# Refining a minibinder against YajC

The target is preprotein translocase subunit YajC from a Clostridia bacterium: MYFTVVRPQQKMRKERQEMLDNLKVGDKIVTIGGIYGKITTLKEDVMQLEVAPNMVLKMQRAAVSFVEVDEKKEKQKEK

The starting design is a helical minibinder of 78 residues: SDEARARLRAIAEPIGSERFVAGFVSTVRQMLDGGASVSRIKAIVARHVERMYDEDDPDRETVLSYLLEAVDIVAEAR

Predicted structure:
Amino acid sequence: MYFTVVRPQQKMRKERQEMLDNLKVGDKIVTIGGIYGKITTLKEDVMQLEVAPNMVLKMQRAAVSFVEVDEKKEKQKEK
Amino acid sequence: SDEARARLRAIAEPIGSERFVAGFVSTVRQMLDGGASVSRIKAIVARHVERMYDEDDPDRETVLSYLLEAVDIVAEAR
């Protein structure tokens, strides 16, 4: 039931492509299968995603569902 | 196996997304291939559900229960 309420908006294909094009190393993302991870390596079609301490998975770039934005955590690390 | 596939389909119906369950299963399979124990994978899954659902979300415990069952199914099918 949860995913029926939060289905992706399909009329903005450009927004999804922009999200995928704008991925960068260090981004915290959620995969299509609901797994949170941090991008450690990023190439044209594949990425490596740290999903737990010392657990890095190789996944397709297109497997990213959403980018998690946490401006407070990013500012803390930058400082 | 046919039994594992039928059980995973039964989980996909209440979650409402075959794509989500397929992606989850693929990720769990990768964790197992990398040598993670079932117990570690379940701990990771529990943490991720906590991030995805607020404490007061009525679906949180139900989704967690289904996903933990899916971990067992994938591990048994290996």
């Amino acid at each position: 039931m949860y995913f029926t309420v939060v289905r992706p908006q399909q009329k903005m294909r450009k927004e999804r492509q922009e999200m995928l094009d704008n991925l960068k190393v260090g981004d915290k993302i959620v995969t299509i299968g609901g797994i949170y991870g941090k991008i450690t390596t990023l190439k044209e079609d594949v990425m490596q995603l740290e999903v737990a301490p010392n657990m890095v998975l190789k996944m397709q770039r297109a497997a990213v569902s959403f980018v998690e934005v946490d401006e407070k955590k990013e500012k803390q690390k930058e400082k | 196996s046919d039994e594992a596939r039928a059980r995973l389909r039964a989980i996909a119906e209440p979650i409402g997304s075959e794509r989500f369950v397929a992606g989850f299963v693929s990720t769990v399979r990768q964790m197992l291939d990398g040598g993670a124990s079932v117990s570690r994978i379940k701990a990771i899954v529990a943490r991720h559900v906590e991030r995805m659902y607020d404490e007061d979300d009525p679906d949180r415990e139900t989704v967690l229960s289904y996903l933990l069952e899916a971990v067992d199914i994938v591990a048994e099918a290996r």

The binder's second and third helices cover a largely hydrophobic site formed by target residues Ile32 to Tyr36 and Val51 to Lys58. Exposed backbone there also offers hydrogen bonds. All structures and binding effects here are computed by a model rather than measured. Each candidate is made from, and compared with, the best design so far, called the incumbent.

1. P14S/F20Y changes binder Pro14, which has no steady target contact, and Phe20, which lies against target Gly33 and Gly34. This candidate is predicted to engage the target about as tightly as the incumbent and is set aside. Tyr20 adds target Val6 and Ser14 grazes target Phe3, but the binder shifts and its Met52 leaves target Gly34. Gains and losses may cancel.

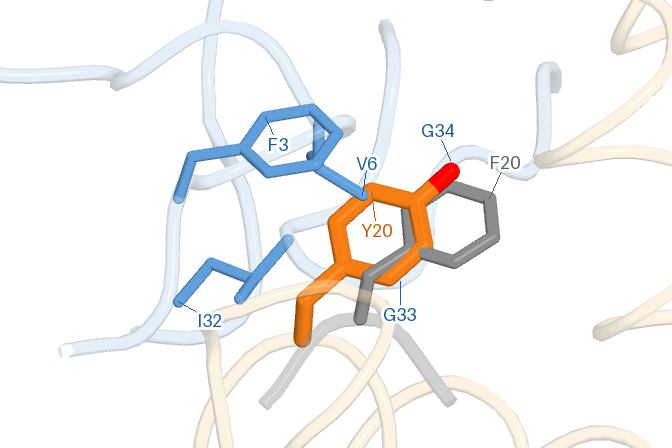
F20Y, with the old side chain gray, the new one orange, and target Phe3, Val6, Ile32, Gly33 and Gly34 blue. Throughout, dashed lines are the polar contacts of just the one model drawn; some don't hold up in repeat predictions, and the text doesn't count them.

2. R40M replaces a helix 3 arginine that packs against target Met55 and hydrogen bonds to the backbone of target Pro53. The model predicts a weaker interface, so Arg40 stays. Methionine keeps the packing but cannot donate the hydrogen bond, which probably explains the loss.

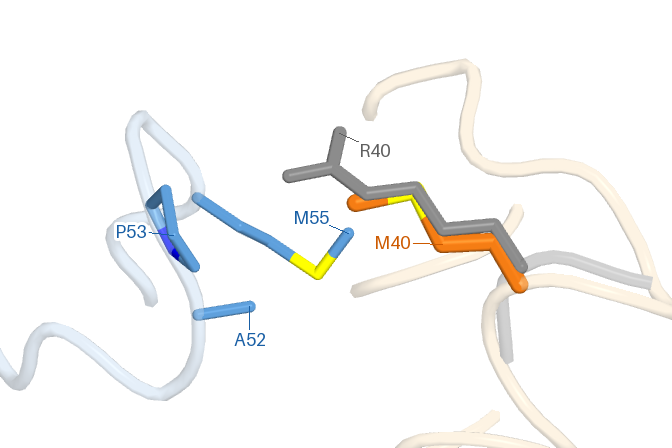
R40M beside target Ala52, Pro53 and Met55.

3. F20Y/I44T alters binder Phe20, over the target's glycine pair, and Ile44, against target Ala52 and Met55. Predicted binding is far lower, and the candidate is dropped. The model cannot place it reliably. Since Tyr20 is tolerated in candidate 1, suspicion falls on the smaller, more polar threonine at a hydrophobic contact.

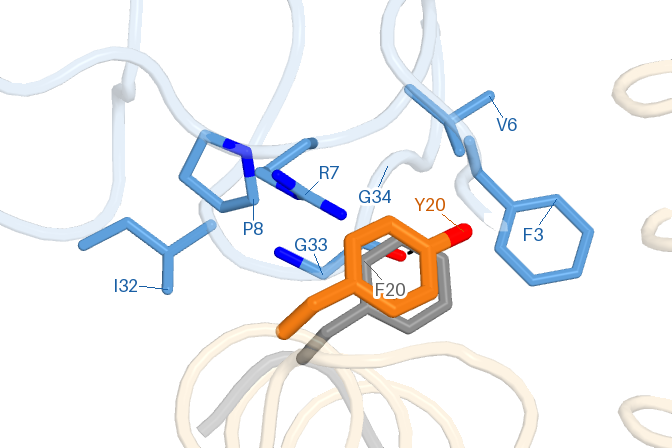
F20Y near target Val6, Ile32, Gly33 and Gly34.

4. G34E adds a charged side chain at a helix 2 position with no steady target contact. Predicted affinity is about the same, and the incumbent stands. Glu34 only brushes target Val56 and Leu57, probably too lightly to matter.

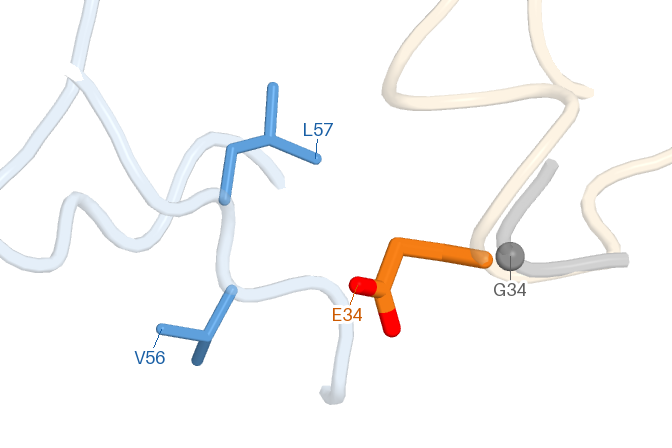
G34E beside target Val56 and Leu57.

5. G34E/H48S repeats that change and replaces binder His48, which packs against target Ile35 and Tyr36 and hydrogen bonds to the latter's backbone. The pair is expected to improve binding, and both changes are carried forward. Ser48 keeps the hydrogen bond and the Ile35 contact, while Glu34 remains peripheral. The binder shifts, bringing its Ala36 onto target Met55 and breaking a bond from its Arg51 backbone to target Tyr36. Comparison with candidate 4 credits serine, which may seat the helix better by bonding with less bulk.

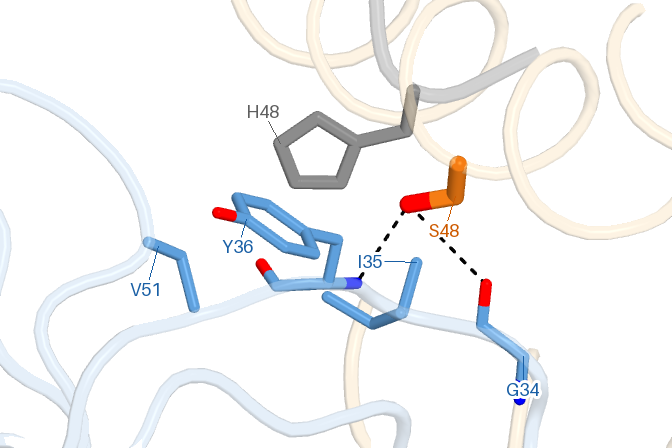
H48S among target Gly34, Ile35, Tyr36 and Val51.

6. F20E/M31Q/I44F/Y53Q spans the interface. Binder Phe20 covers target Val5 and the glycines, Met31 meets target Met55 and Leu57, Ile44 meets target Val51, Ala52 and Met55, and Tyr53 packs and hydrogen bonds with target Val5. The candidate is predicted to engage far less tightly and is discarded. No dependable arrangement emerges. Polar groups on hydrophobic surfaces and crowding at position 44 could each contribute.

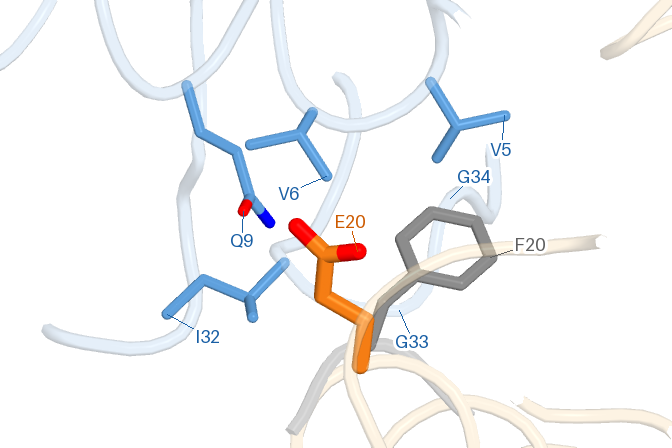
F20E laid onto the earlier pose, near target Val5, Val6, Gly33 and Gly34.

7. S48L replaces the serine that touches target Ile35 and bonds to the backbone of target Tyr36. The model predicts a much weaker interface, so Ser48 stays. The binder's placement becomes uncertain. Size alone is an unlikely cause, since histidine fits in the starting design. More probably, leucine brings bulk against the target backbone without supplying a hydrogen bond.

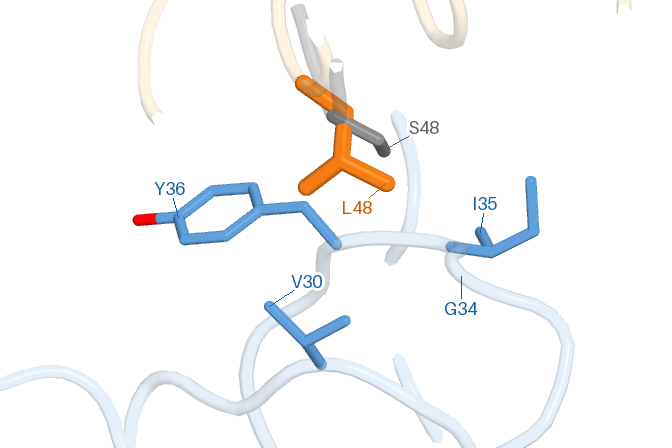
S48L laid onto the earlier pose, near target Val30, Gly34, Ile35 and Tyr36.

8. R40E/S48Q changes the helix 3 residues that bond to the target backbone at Pro53 and Tyr36. Computed binding is far lower, and neither change is kept. No reliable complex is found. Glutamate cannot replace arginine as a donor, and glutamine may have unsuitable geometry for serine's bond, but their effects cannot be separated.

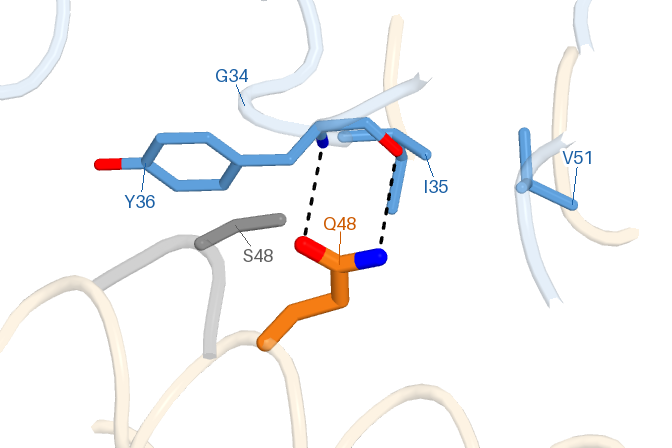
S48Q among target Gly34, Ile35, Tyr36 and Val51.

9. F20I/S48Y replaces the ring over target Val5 and the glycines, along with the serine at target Ile35 and Tyr36. Predicted affinity falls sharply, and the incumbent remains. The model finds no convincing fit. Branched isoleucine may cover the flat glycine surface poorly, and tyrosine's hydroxyl may overshoot serine's bonding partner.

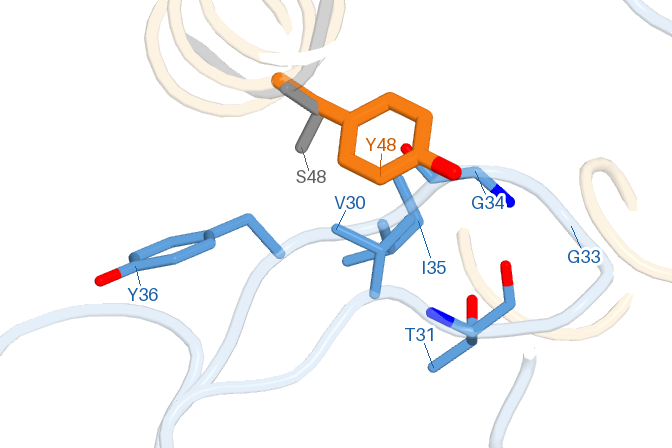
S48Y laid onto the earlier pose, near target Gly34, Ile35 and Tyr36.

10. T27I/E34V/I44S/D59E alters binder Thr27, on target Ile35, and Ile44, on target Val51, Ala52 and Met55. Binder Glu34 grazes target Val56 and Leu57, as Asp59 does target Phe3 and Thr4. The set is expected to weaken binding greatly and is rejected. Its contacts cannot be assigned confidently. Lost hydrophobic packing at position 44 would agree with candidate 3, though neither isolates it.

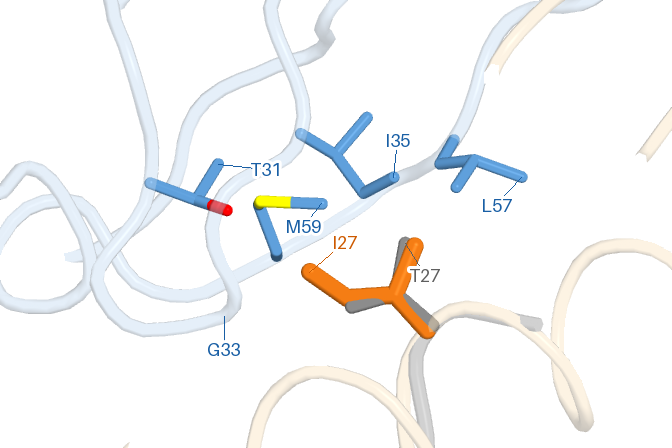
T27I near target Ile35, Leu57 and Met59.

11. F20M/F24Y/Y53F/D59H changes binder Phe20, on target Val5 and the glycines, Phe24, on target Gly33 and Ile35, Tyr53, bonded to target Val5, and the peripheral Asp59. This candidate is predicted to engage less tightly and is not kept. In a shifted pose, Tyr24 retains its contacts, but Met20 only skims target Ile32 and Gly33. Binder positions 53 and 59 disengage, and Ile44 leaves target Met55. Poorer coverage of the target is a plausible cause.

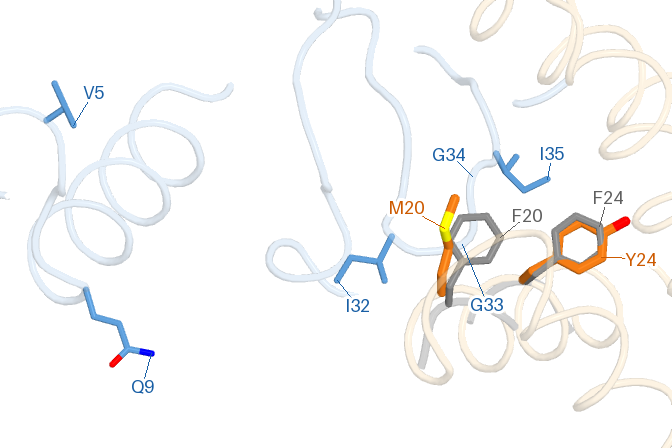
F20M/F24Y near target Val5, Ile32, Gly33, Gly34 and Ile35.

12. Y66H replaces a helix 4 tyrosine resting on target Phe3. The model predicts a stronger interface, making this the incumbent. His66 has no steady target contact, and binder Ile44 loses target Met55, so the contacts do not explain the gain.

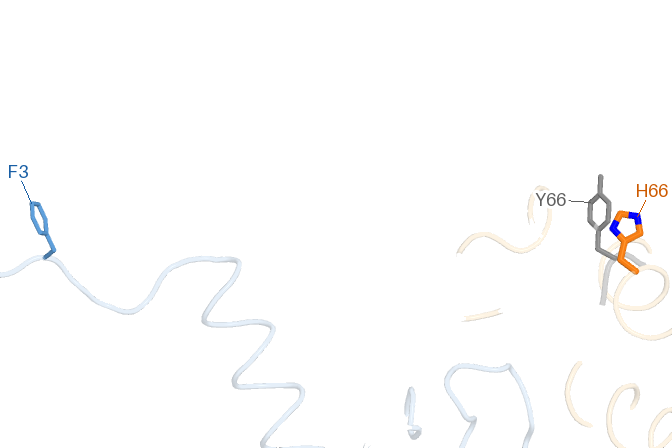
Y66H with target Phe3.

13. R19H/V49D changes binder Arg19, which grazes target Ile32, and Val49, which has no lasting target contact. Predicted binding is far lower, and both changes are dropped. Neither new residue steadily touches the target. Aspartate might destabilize helix 3 or its packing within the binder, but the contacts leave the cause open.

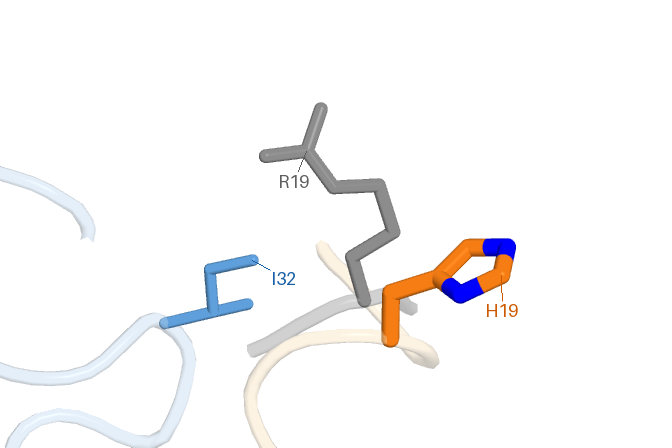
R19H with target Ile32.

14. Q30L/L32F/E50R/Y53P replaces binder Gln30, which packs against target Leu57 and bonds to the backbone of target Lys58. The other positions, now including 53, lack steady target contacts. The set is expected to improve binding and is carried forward. Leu30 loses the bond but keeps Leu57, and binder Pro53 brushes target Tyr36. As the binder shifts, its Thr27 gains target Met59 and its Ile44 regains target Met55. Better hydrophobic packing may outweigh the lost bond, though no single change can be credited.

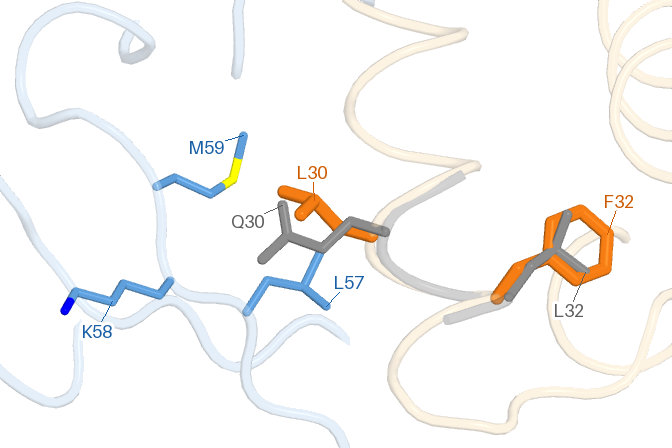
Q30L/L32F with target Leu57, Lys58 and Met59.

15. P14G/V45T/R47E/T62R alters binder Val45, which lightly touches target Ile35, and three residues without steady target contacts. Predicted affinity improves, and all four changes are kept. Thr45 still grazes Ile35, Arg62 brushes target Tyr2, and the other two remain unengaged. Elsewhere, the binder's Ile15 backbone bonds to target Tyr2, its Asp59 packs against that tyrosine, and its Asp57 bonds to the backbone of target Met1. The benefit may therefore be indirect, arising at the target's amino terminus.

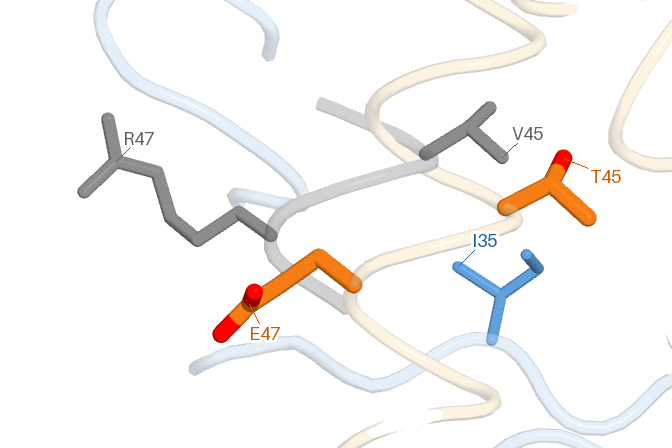
V45T/R47E with target Ile35.

16. E34L/A36L/S48I/R51A changes the binder's peripheral Glu34, its Ala36 on target Met55, and its Ser48 and Arg51, both bonded to target Tyr36. Arg51 also packs against that ring and forms a salt bridge with target Glu68. The candidate is predicted to engage far less tightly, and the incumbent stands. No trustworthy pose results. A nonpolar residue at position 48 recalls candidate 7, and losing the salt bridge may add to the cost.

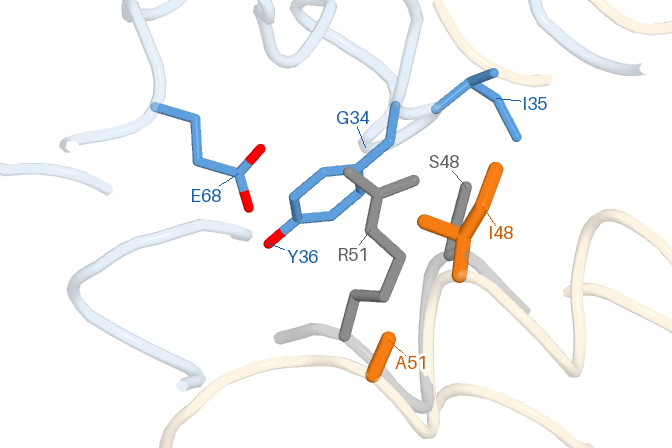
S48I/R51A laid onto the earlier pose, near target Ile35, Tyr36 and Glu68.

The best design is candidate 15, which accumulates P14G/Q30L/L32F/G34E/V45T/R47E/H48S/E50R/Y53P/T62R/Y66H. Its interface is modelled with confidence, and it is predicted to bind far better than the start.

Its sequence is: SDEARARLRAIAEGIGSERFVAGFVSTVRLMFDEGASVSRIKAITAESVRRMPDEDDPDRERVLSHLLEAVDIVAEAR

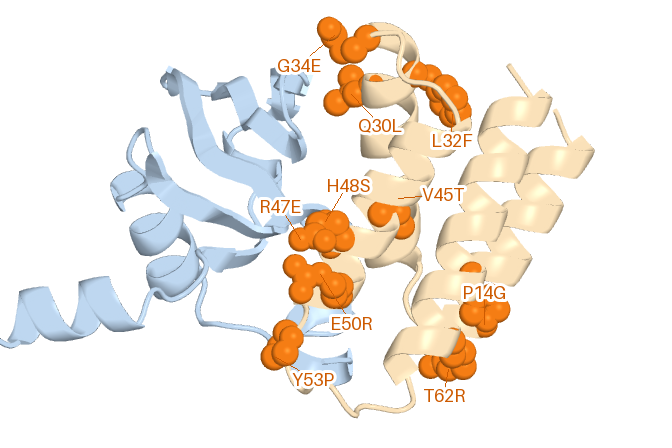
The final complex, with the target pale blue, the binder pale orange, and side chains that differ from the start as orange spheres.

The predictions favor a hydrophobic binder face supported by hydrogen bonds to the target backbone. Aromatic rings at binder positions 20 and 24 cover target Gly33 to Ile35, while Thr27, Leu30 and Met31 together cover target Ile35, Met55, Leu57 and Met59. Position 44 appears to suit isoleucine, although its replacements all come with other changes. Position 40 favors arginine, which bonds to target Pro53, and position 48 favors the small donor serine, which bonds to target Tyr36. At the edges, binder Arg51 pairs with target Glu68, and binder Ile15, Met52, Pro53, Asp57, Asp59 and Val63 hold the target's amino-terminal segment.

The clearest choices to avoid are nonpolar replacements at binder positions 40 and 48. With less certainty, the predictions also disfavor removing the ring at 20, placing a polar or aromatic residue at 44, and introducing aspartate at 49.